User: The target is translation initiation factor 1A from Candidatus Thermoplasmatota: MEERETDHEGSNEIKGDFGEGVEQRIPLPNRQKGEMMAIVEQHMGGGRLRVLCEDDKARLARIPGKIKKRRWIRTGGLIIIKPWDFQMDKADVVYRYTPTQVANLARKNLIPESLRAFI

The starting binder is a nanobody: QVQLVESGGGLVQAGGSLRLSCAASGSMSNVLRQGWYRQAPGKERELVAAIGKKGHTLYADSVKGRFTISRDNAKNTVYLQMNSLKPEDTAVYYCNFWYRERAGGGSPLVQYWGKGTPVTVSS

Folding the sequences together gives this model.
Amino acid sequence: MEERETDHEGSNEIKGDFGEGVEQRIPLPNRQKGEMMAIVEQHMGGGRLRVLCEDDKARLARIPGKIKKRRWIRTGGLIIIKPWDFQMDKADVVYRYTPTQVANLARKNLIPESLRAFI
Amino acid sequence: QVQLVESGGGLVQAGGSLRLSCAASGSMSNVLRQGWYRQAPGKERELVAAIGKKGHTLYADSVKGRFTISRDNAKNTVYLQMNSLKPEDTAVYYCNFWYRERAGGGSPLVQYWGKGTPVTVSS
């Protein structure tokens, strides 16, 4: 018996419950591209954050210009980062989760255990 | 400023047990995570065990089933019970606390480290 993929829903997104019958897709890290979750420890200025990543390493992350509304990235917030290939202590921010998205991820047990303490 | 003081390290034969303690001095109102790291000579420091505010625990694969983290919130103290010790557990063990200094999402997350307590496991 063959299993078939019917769409992309099960790859890098999940459905979240946002109340009042509203569902939105919540992105997940693309693990094949080296993306992972992280917690924002501190804003460092200049569009940079110190972050604690799910692999228990601290990194200095840049917020690329394409990420809008960067002032909404708060300490204790959950983000997706991608470490740099040749400076593994550095990363780029890929995505910022809203508090509602974090609540959905927590209910679905999708937050890495190393980061659960911070949620 | 908070100080973390480890105790309970020492020399023990393989197969033995030790219990490490880490007491925090000072007032800590919003501790997020308490844990233990270790560093053996010539190796990078590694997370051994951690416990979160809500009681979630995390263990390195190399210590699962042998080590147990616990805490006493009334004393601001975290413990590491280490059973079935092996020579490869030989290291300096460091206590580590994470906390948020003030209420509100703008306050930085801050960590504190103890000075370390040596553990030597001989055959």

How does it sit on the target?

Advisor: All structures and rankings here are computed predictions, with no experiment behind them. Numbering runs sequentially along each chain, without an antibody scheme.

The target's helical F118 is surrounded by the binder's L32 and R33 from CDR1 and W98 and L109 from CDR3. L109 also pairs its backbone with target strand residue E41, while nearby CDR3 residues meet target Q42 and T75. CDR2 rests against target S114 and R116. The target's D56 forms a salt bridge with binder R33 and a hydrogen bond with framework Y37.

User: What happens with L32Y and P108T?

Advisor: The design ranks far lower than the start. Binder L32 lies against target F118 and P108 against target Q42, but the variant has no reliable pose. Tyrosine adds bulk and threonine frees a backbone that proline restrains, so either could be responsible.

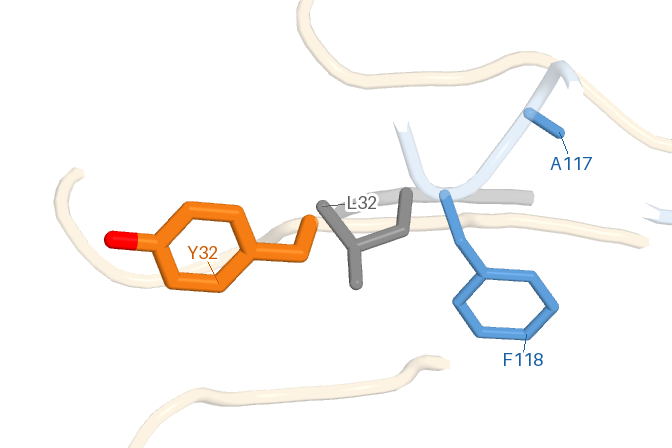
L32Y near target A117 and F118, with the old side chain gray, the new one orange and target residues blue. Each close-up shows one of several predicted models, with close polar atoms joined by dashes; the text counts only contacts that most of the models share.

User: And L32Y with G52Y and R100S?

Advisor: This also ranks far lower, with no dependable placement. In CDR2, tyrosine may not fit where glycine just grazes target A117. In CDR3, serine probably cannot reach target T75 as R100 does. The trial cannot separate these effects from that of L32Y.

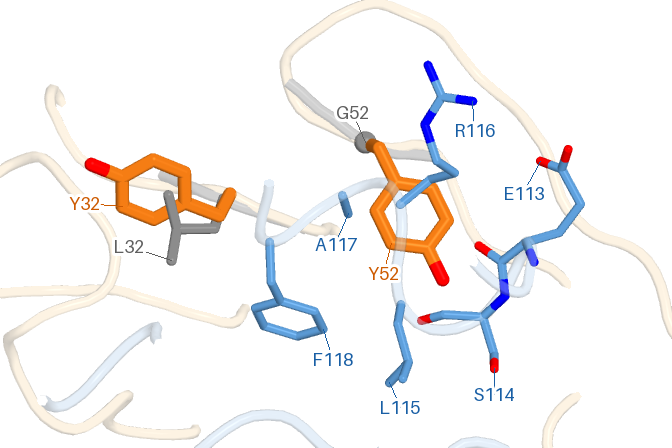
G52Y and L32Y, overlaid on the earlier pose, beside target E113 through F118.

User: What does L32R do alone?

Advisor: It ranks far lower. Leucine offers a compact nonpolar surface to the ring of target F118, whereas with arginine no convincing complex emerges. A long, charged side chain seems poorly suited to that spot.

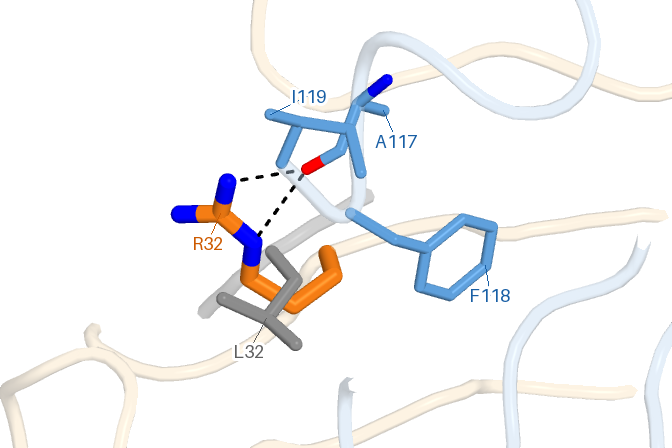
L32R near target A117, F118 and I119.

User: How about L32F, G106K and P108R?

Advisor: Together they rank far lower, and the pose is uncertain. Phenylalanine is nonpolar but larger than the leucine against target F118. The CDR3 mutations add positive charge where G106 skims target R74 and T75 and P108 meets target Q42. Crowding and repulsion from R74 are both possible.

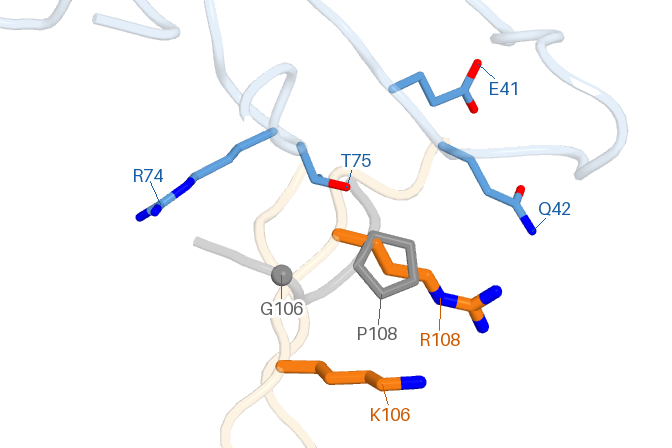
P108R and G106K with target E41, Q42, R74 and T75.

User: What about reversing a charge with R100D?

Advisor: That ranks lower. The binder's arginine hydrogen bonds to target T75, including its backbone, while the shorter aspartate holds no lasting contact. A backbone hydrogen bond from binder G105 to T75 also disappears, suggesting that this stretch of CDR3 loosens with nothing to compensate.

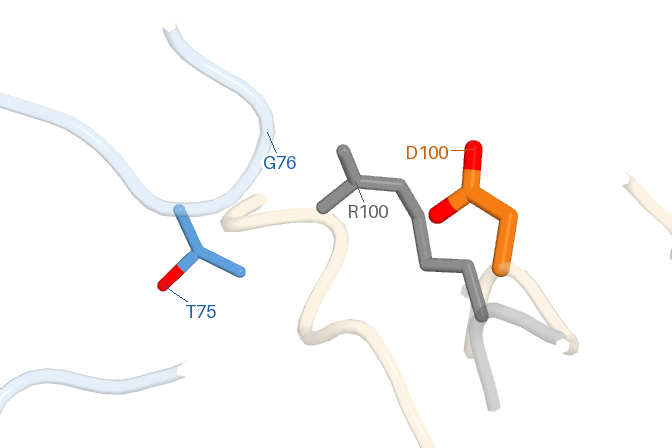
R100D beside target T75 and G76.

User: What comes of S107Q, P108H and L109N?

Advisor: The variant ranks far lower. The original CDR3 segment runs along target T75, Q42 and E41, with L109 also touching target F118, and the mutated binder cannot be placed reliably. Losing leucine's nonpolar surface may matter, but its neighbours change too.

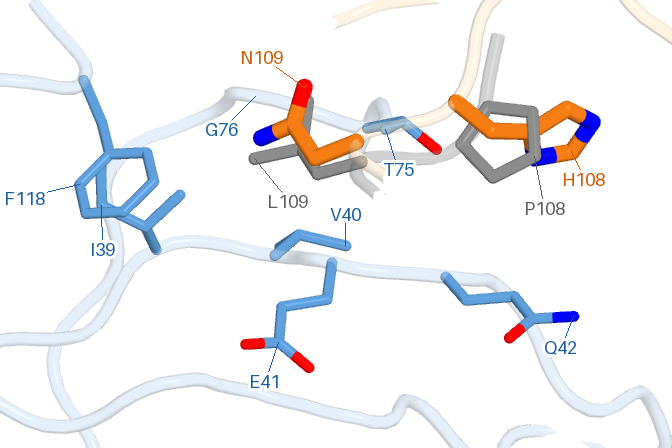
L109N and P108H near target E41, Q42, T75 and F118.

User: And R33E with P108N?

Advisor: This pair ranks far lower, leaving no trustworthy pose. Binder R33 pairs with target D56 and lies across target A117 and F118, so glutamate could turn attraction into repulsion and shorten the packing surface. Replacing the proline against target Q42 may contribute.

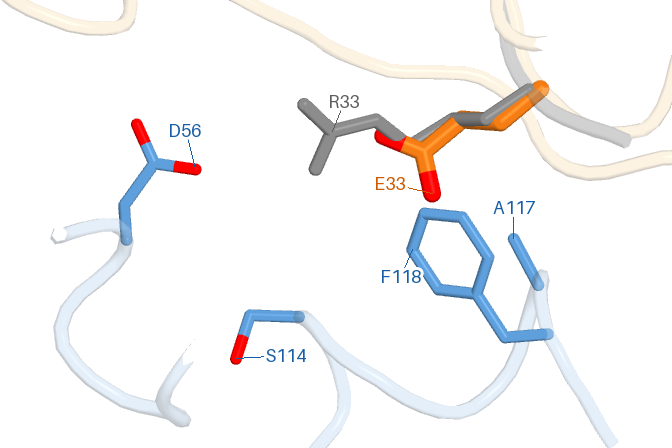
R33E, overlaid on the earlier pose, with target D56, S114, A117 and F118.

User: How do L58R and S107H fare?

Advisor: They rank far lower. CDR2's L58 rests on target S114, and the backbone of binder S107 bonds to target T75. Both replacements are larger and might disturb those fits, but the pose is too uncertain to tell.

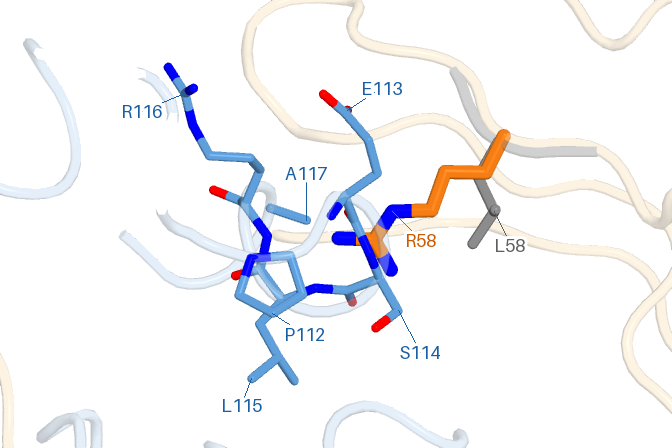
L58R, overlaid on the earlier pose, beside target P112 through A117.

User: What about G52L, H56E and G106I?

Advisor: That combination ranks far lower, with no settled placement. Binder G52 and G106, which only brush the target, gain bulky side chains, and the histidine against target R116 becomes acidic. Glutamate could suit an arginine neighbour, so crowding is a plausible but unproven cause.

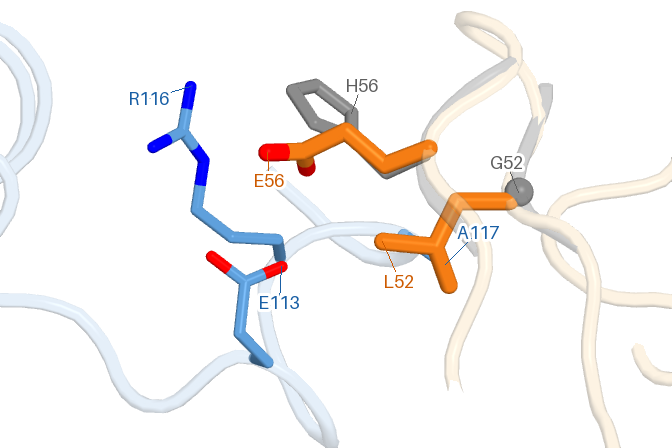
H56E and G52L, overlaid on the earlier pose, with target E113, R116 and A117.

User: What does L32N do?

Advisor: It ranks far lower, and no credible pose remains. Asparagine is close to leucine in size but polar, which suggests that the contact with target F118 depends on nonpolar character as well as fit.

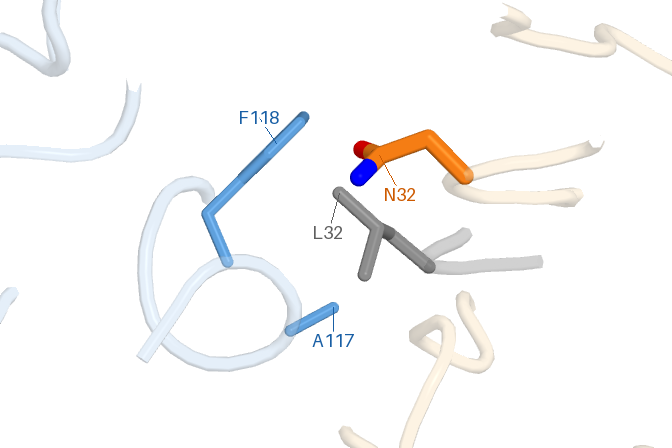
L32N beside target A117 and F118.

User: And S107T with P108V?

Advisor: This ranks higher and replaces the start as the best design so far. Binder T107 keeps the backbone hydrogen bond to target T75 and adds packing there, while V108 takes over proline's contact with target Q42. Binder L109 now touches T75 too, although R100 and G105 lose hydrogen bonds to it.

Threonine and valine are beta-branched and favor extended backbones, which may suit a segment lying along a target strand. Neither mutation can be credited alone, and both carry forward.

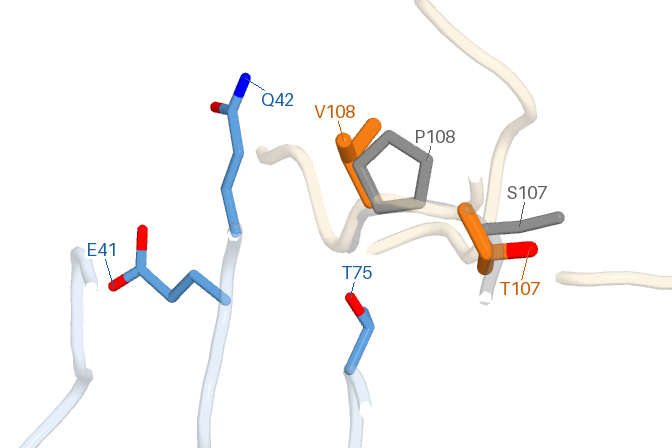
P108V and S107T with target E41, Q42 and T75.

User: On that design, what do R33P and L109N do?

Advisor: The result ranks far lower and has no reliable pose. Binder R33 here bonds to the backbone of target S114 and covers A117 and F118, while binder L109 lies against target E41 and T75. Proline cannot donate that hydrogen bond and asparagine offers less nonpolar surface, so either may hurt.

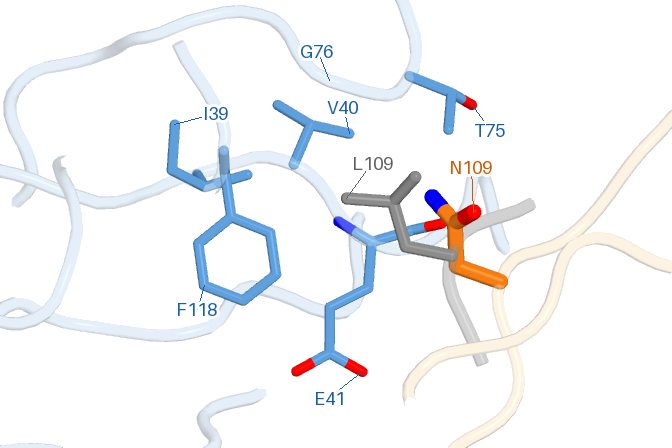
L109N, overlaid on the earlier pose, near target E41, T75 and F118.

User: What about L109I?

Advisor: It ranks lower. Isoleucine keeps the backbone pairing with target E41 and the packing on E41 and T75, and even adds a backbone hydrogen bond to target R50. These contacts do not explain the drop.

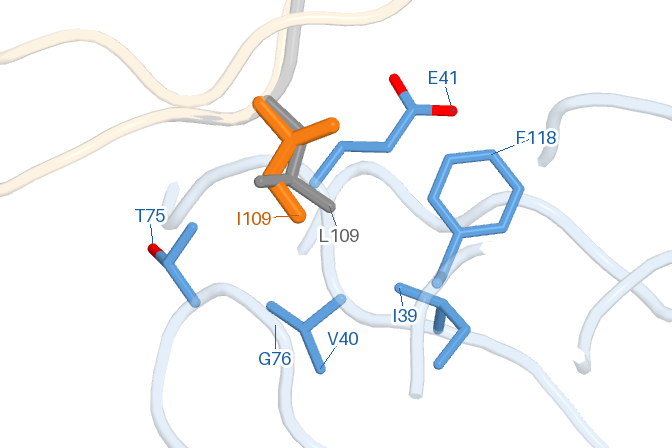
L109I near target I39, E41, T75 and F118.

User: How does G52S fare?

Advisor: It ranks higher and joins the best design so far. Where glycine hardly reaches target A117, serine sits against it. A small side chain probably fills a gap between CDR2 and the target helix.

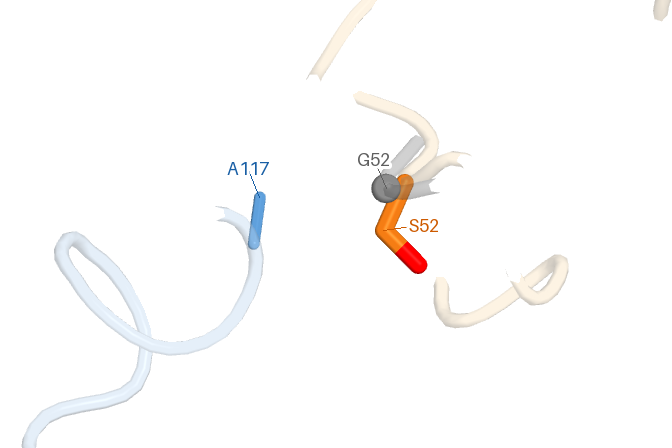
G52S beside target A117.

User: And L58D?

Advisor: That ranks far lower. Binder L58 now rests against target E113, and aspartate stays there, probably at the cost of bringing like charges together. Binder R33 regains its salt bridge with target D56, but that does not rescue the design.

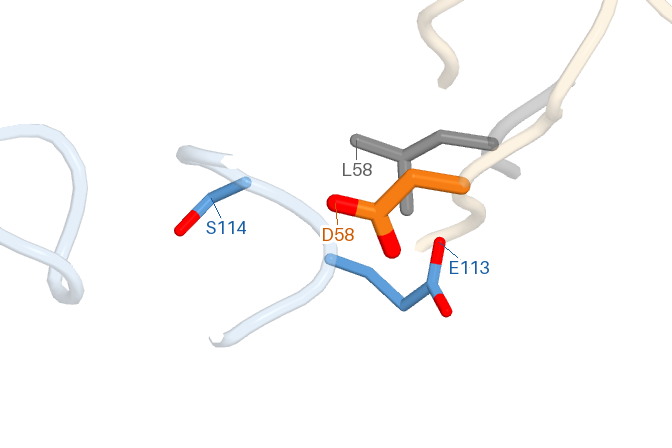
L58D beside target E113 and S114.

User: What happens with R33I?

Advisor: The design ranks far lower and cannot be placed with confidence. Binder R33 lies against target A117 in the best design so far, without the salt bridge. Its value may therefore include a long, flexible reach that isoleucine lacks.

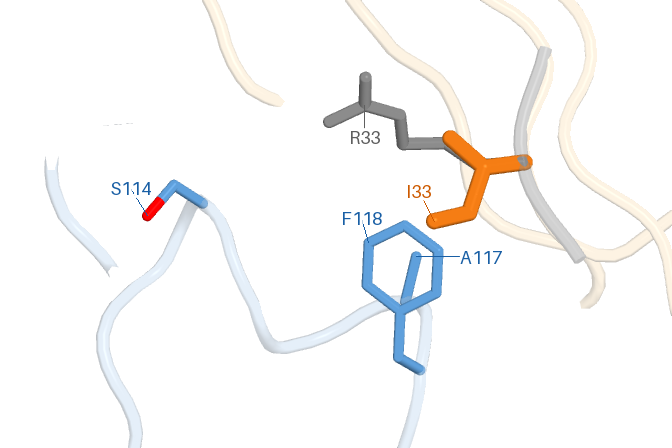
R33I, overlaid on the earlier pose, with target S114, A117 and F118.

User: What about S29G, H56D and G106Q?

Advisor: They rank higher, and all three carry forward. Binder Q106 hydrogen bonds to the backbone of target H43, where glycine has no steady partner. Binder position 56 gives up its hydrogen bond and packing with target R116, and CDR1 position 29 has no lasting contact either way. The glutamine bond is a plausible source of the gain, though the trial does not isolate it.

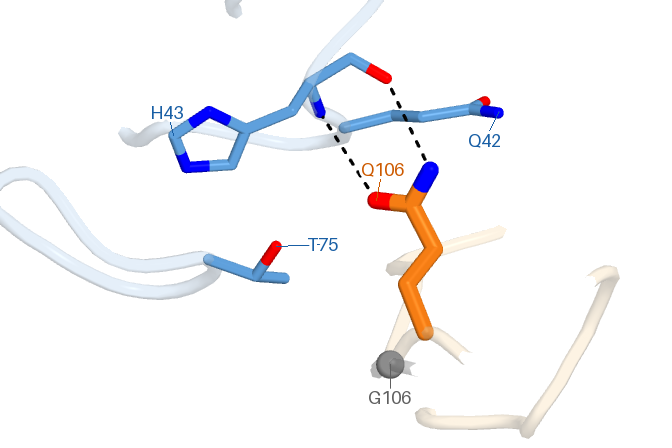
G106Q with target Q42, H43 and T75.

User: And S52F?

Advisor: It ranks far lower, so serine stays. Phenylalanine touches target R116 as well as A117, binder D56 gains a salt bridge to R116, and binder L109 reaches target F118. However, binder R33 loses F118, and binder Q106 loses its bond to target H43. The ring seems to shift the wider interface unfavorably.

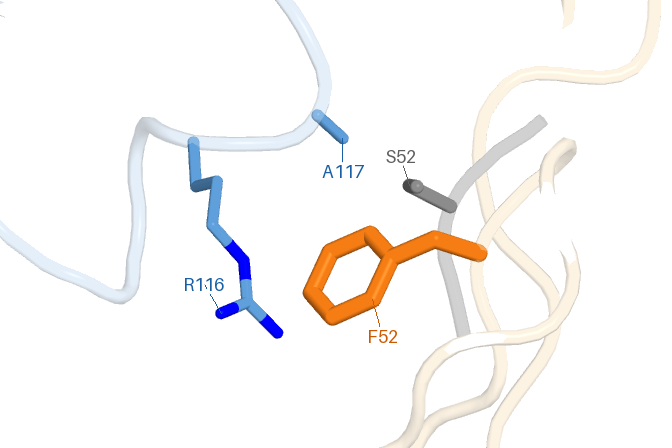
S52F beside target R116 and A117.

User: Which design is best overall, and what does this target want?

Advisor: The best carries S29G, G52S, H56D, G106Q, S107T and P108V. It ranks far higher than the start and has a confidently predicted interface.

Its sequence is: QVQLVESGGGLVQAGGSLRLSCAASGSMGNVLRQGWYRQAPGKERELVAAISKKGDTLYADSVKGRFTISRDNAKNTVYLQMNSLKPEDTAVYYCNFWYRERAGGQTVLVQYWGKGTPVTVSS

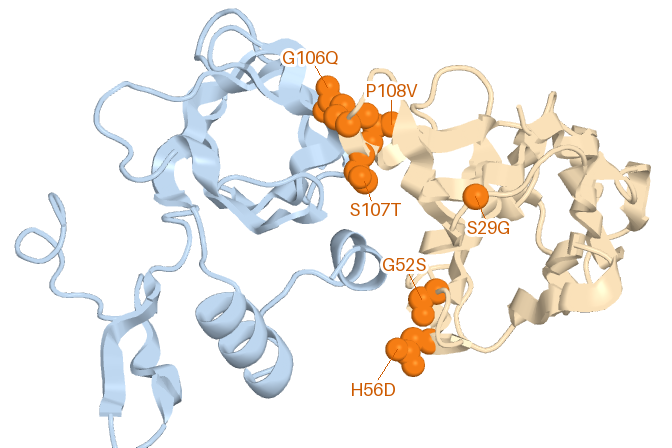
The whole final complex, with the target pale blue, the binder pale orange and side chains that differ from the start as orange spheres.

The predictions favor covering target F118 with the binder's L32, R33 and W98. Position 32 appears to need a compact nonpolar side chain, and position 33 the reach of arginine. Binder W98 also meets target E41 and L52, and framework Y37 bonds to target D56, though no trial varies either binder residue.

In CDR2, they favor a small serine at 52 against target A117 and leucine at 58 against target E113. In CDR3, they favor L109 pairing with the target strand at E41, preceded by beta-branched T107 and V108 at target T75 and Q42, and a polar Q106 reaching target H43. Support for those last three comes only from combined mutations.

The predictions argue against polar or charged residues at binder position 32, isoleucine at 33 or 109, a large ring at 52, and aspartate at 58 or 100. An added salt bridge or hydrogen bond does not by itself make a design rank higher, so each is best judged alongside the rest of the modelled interface.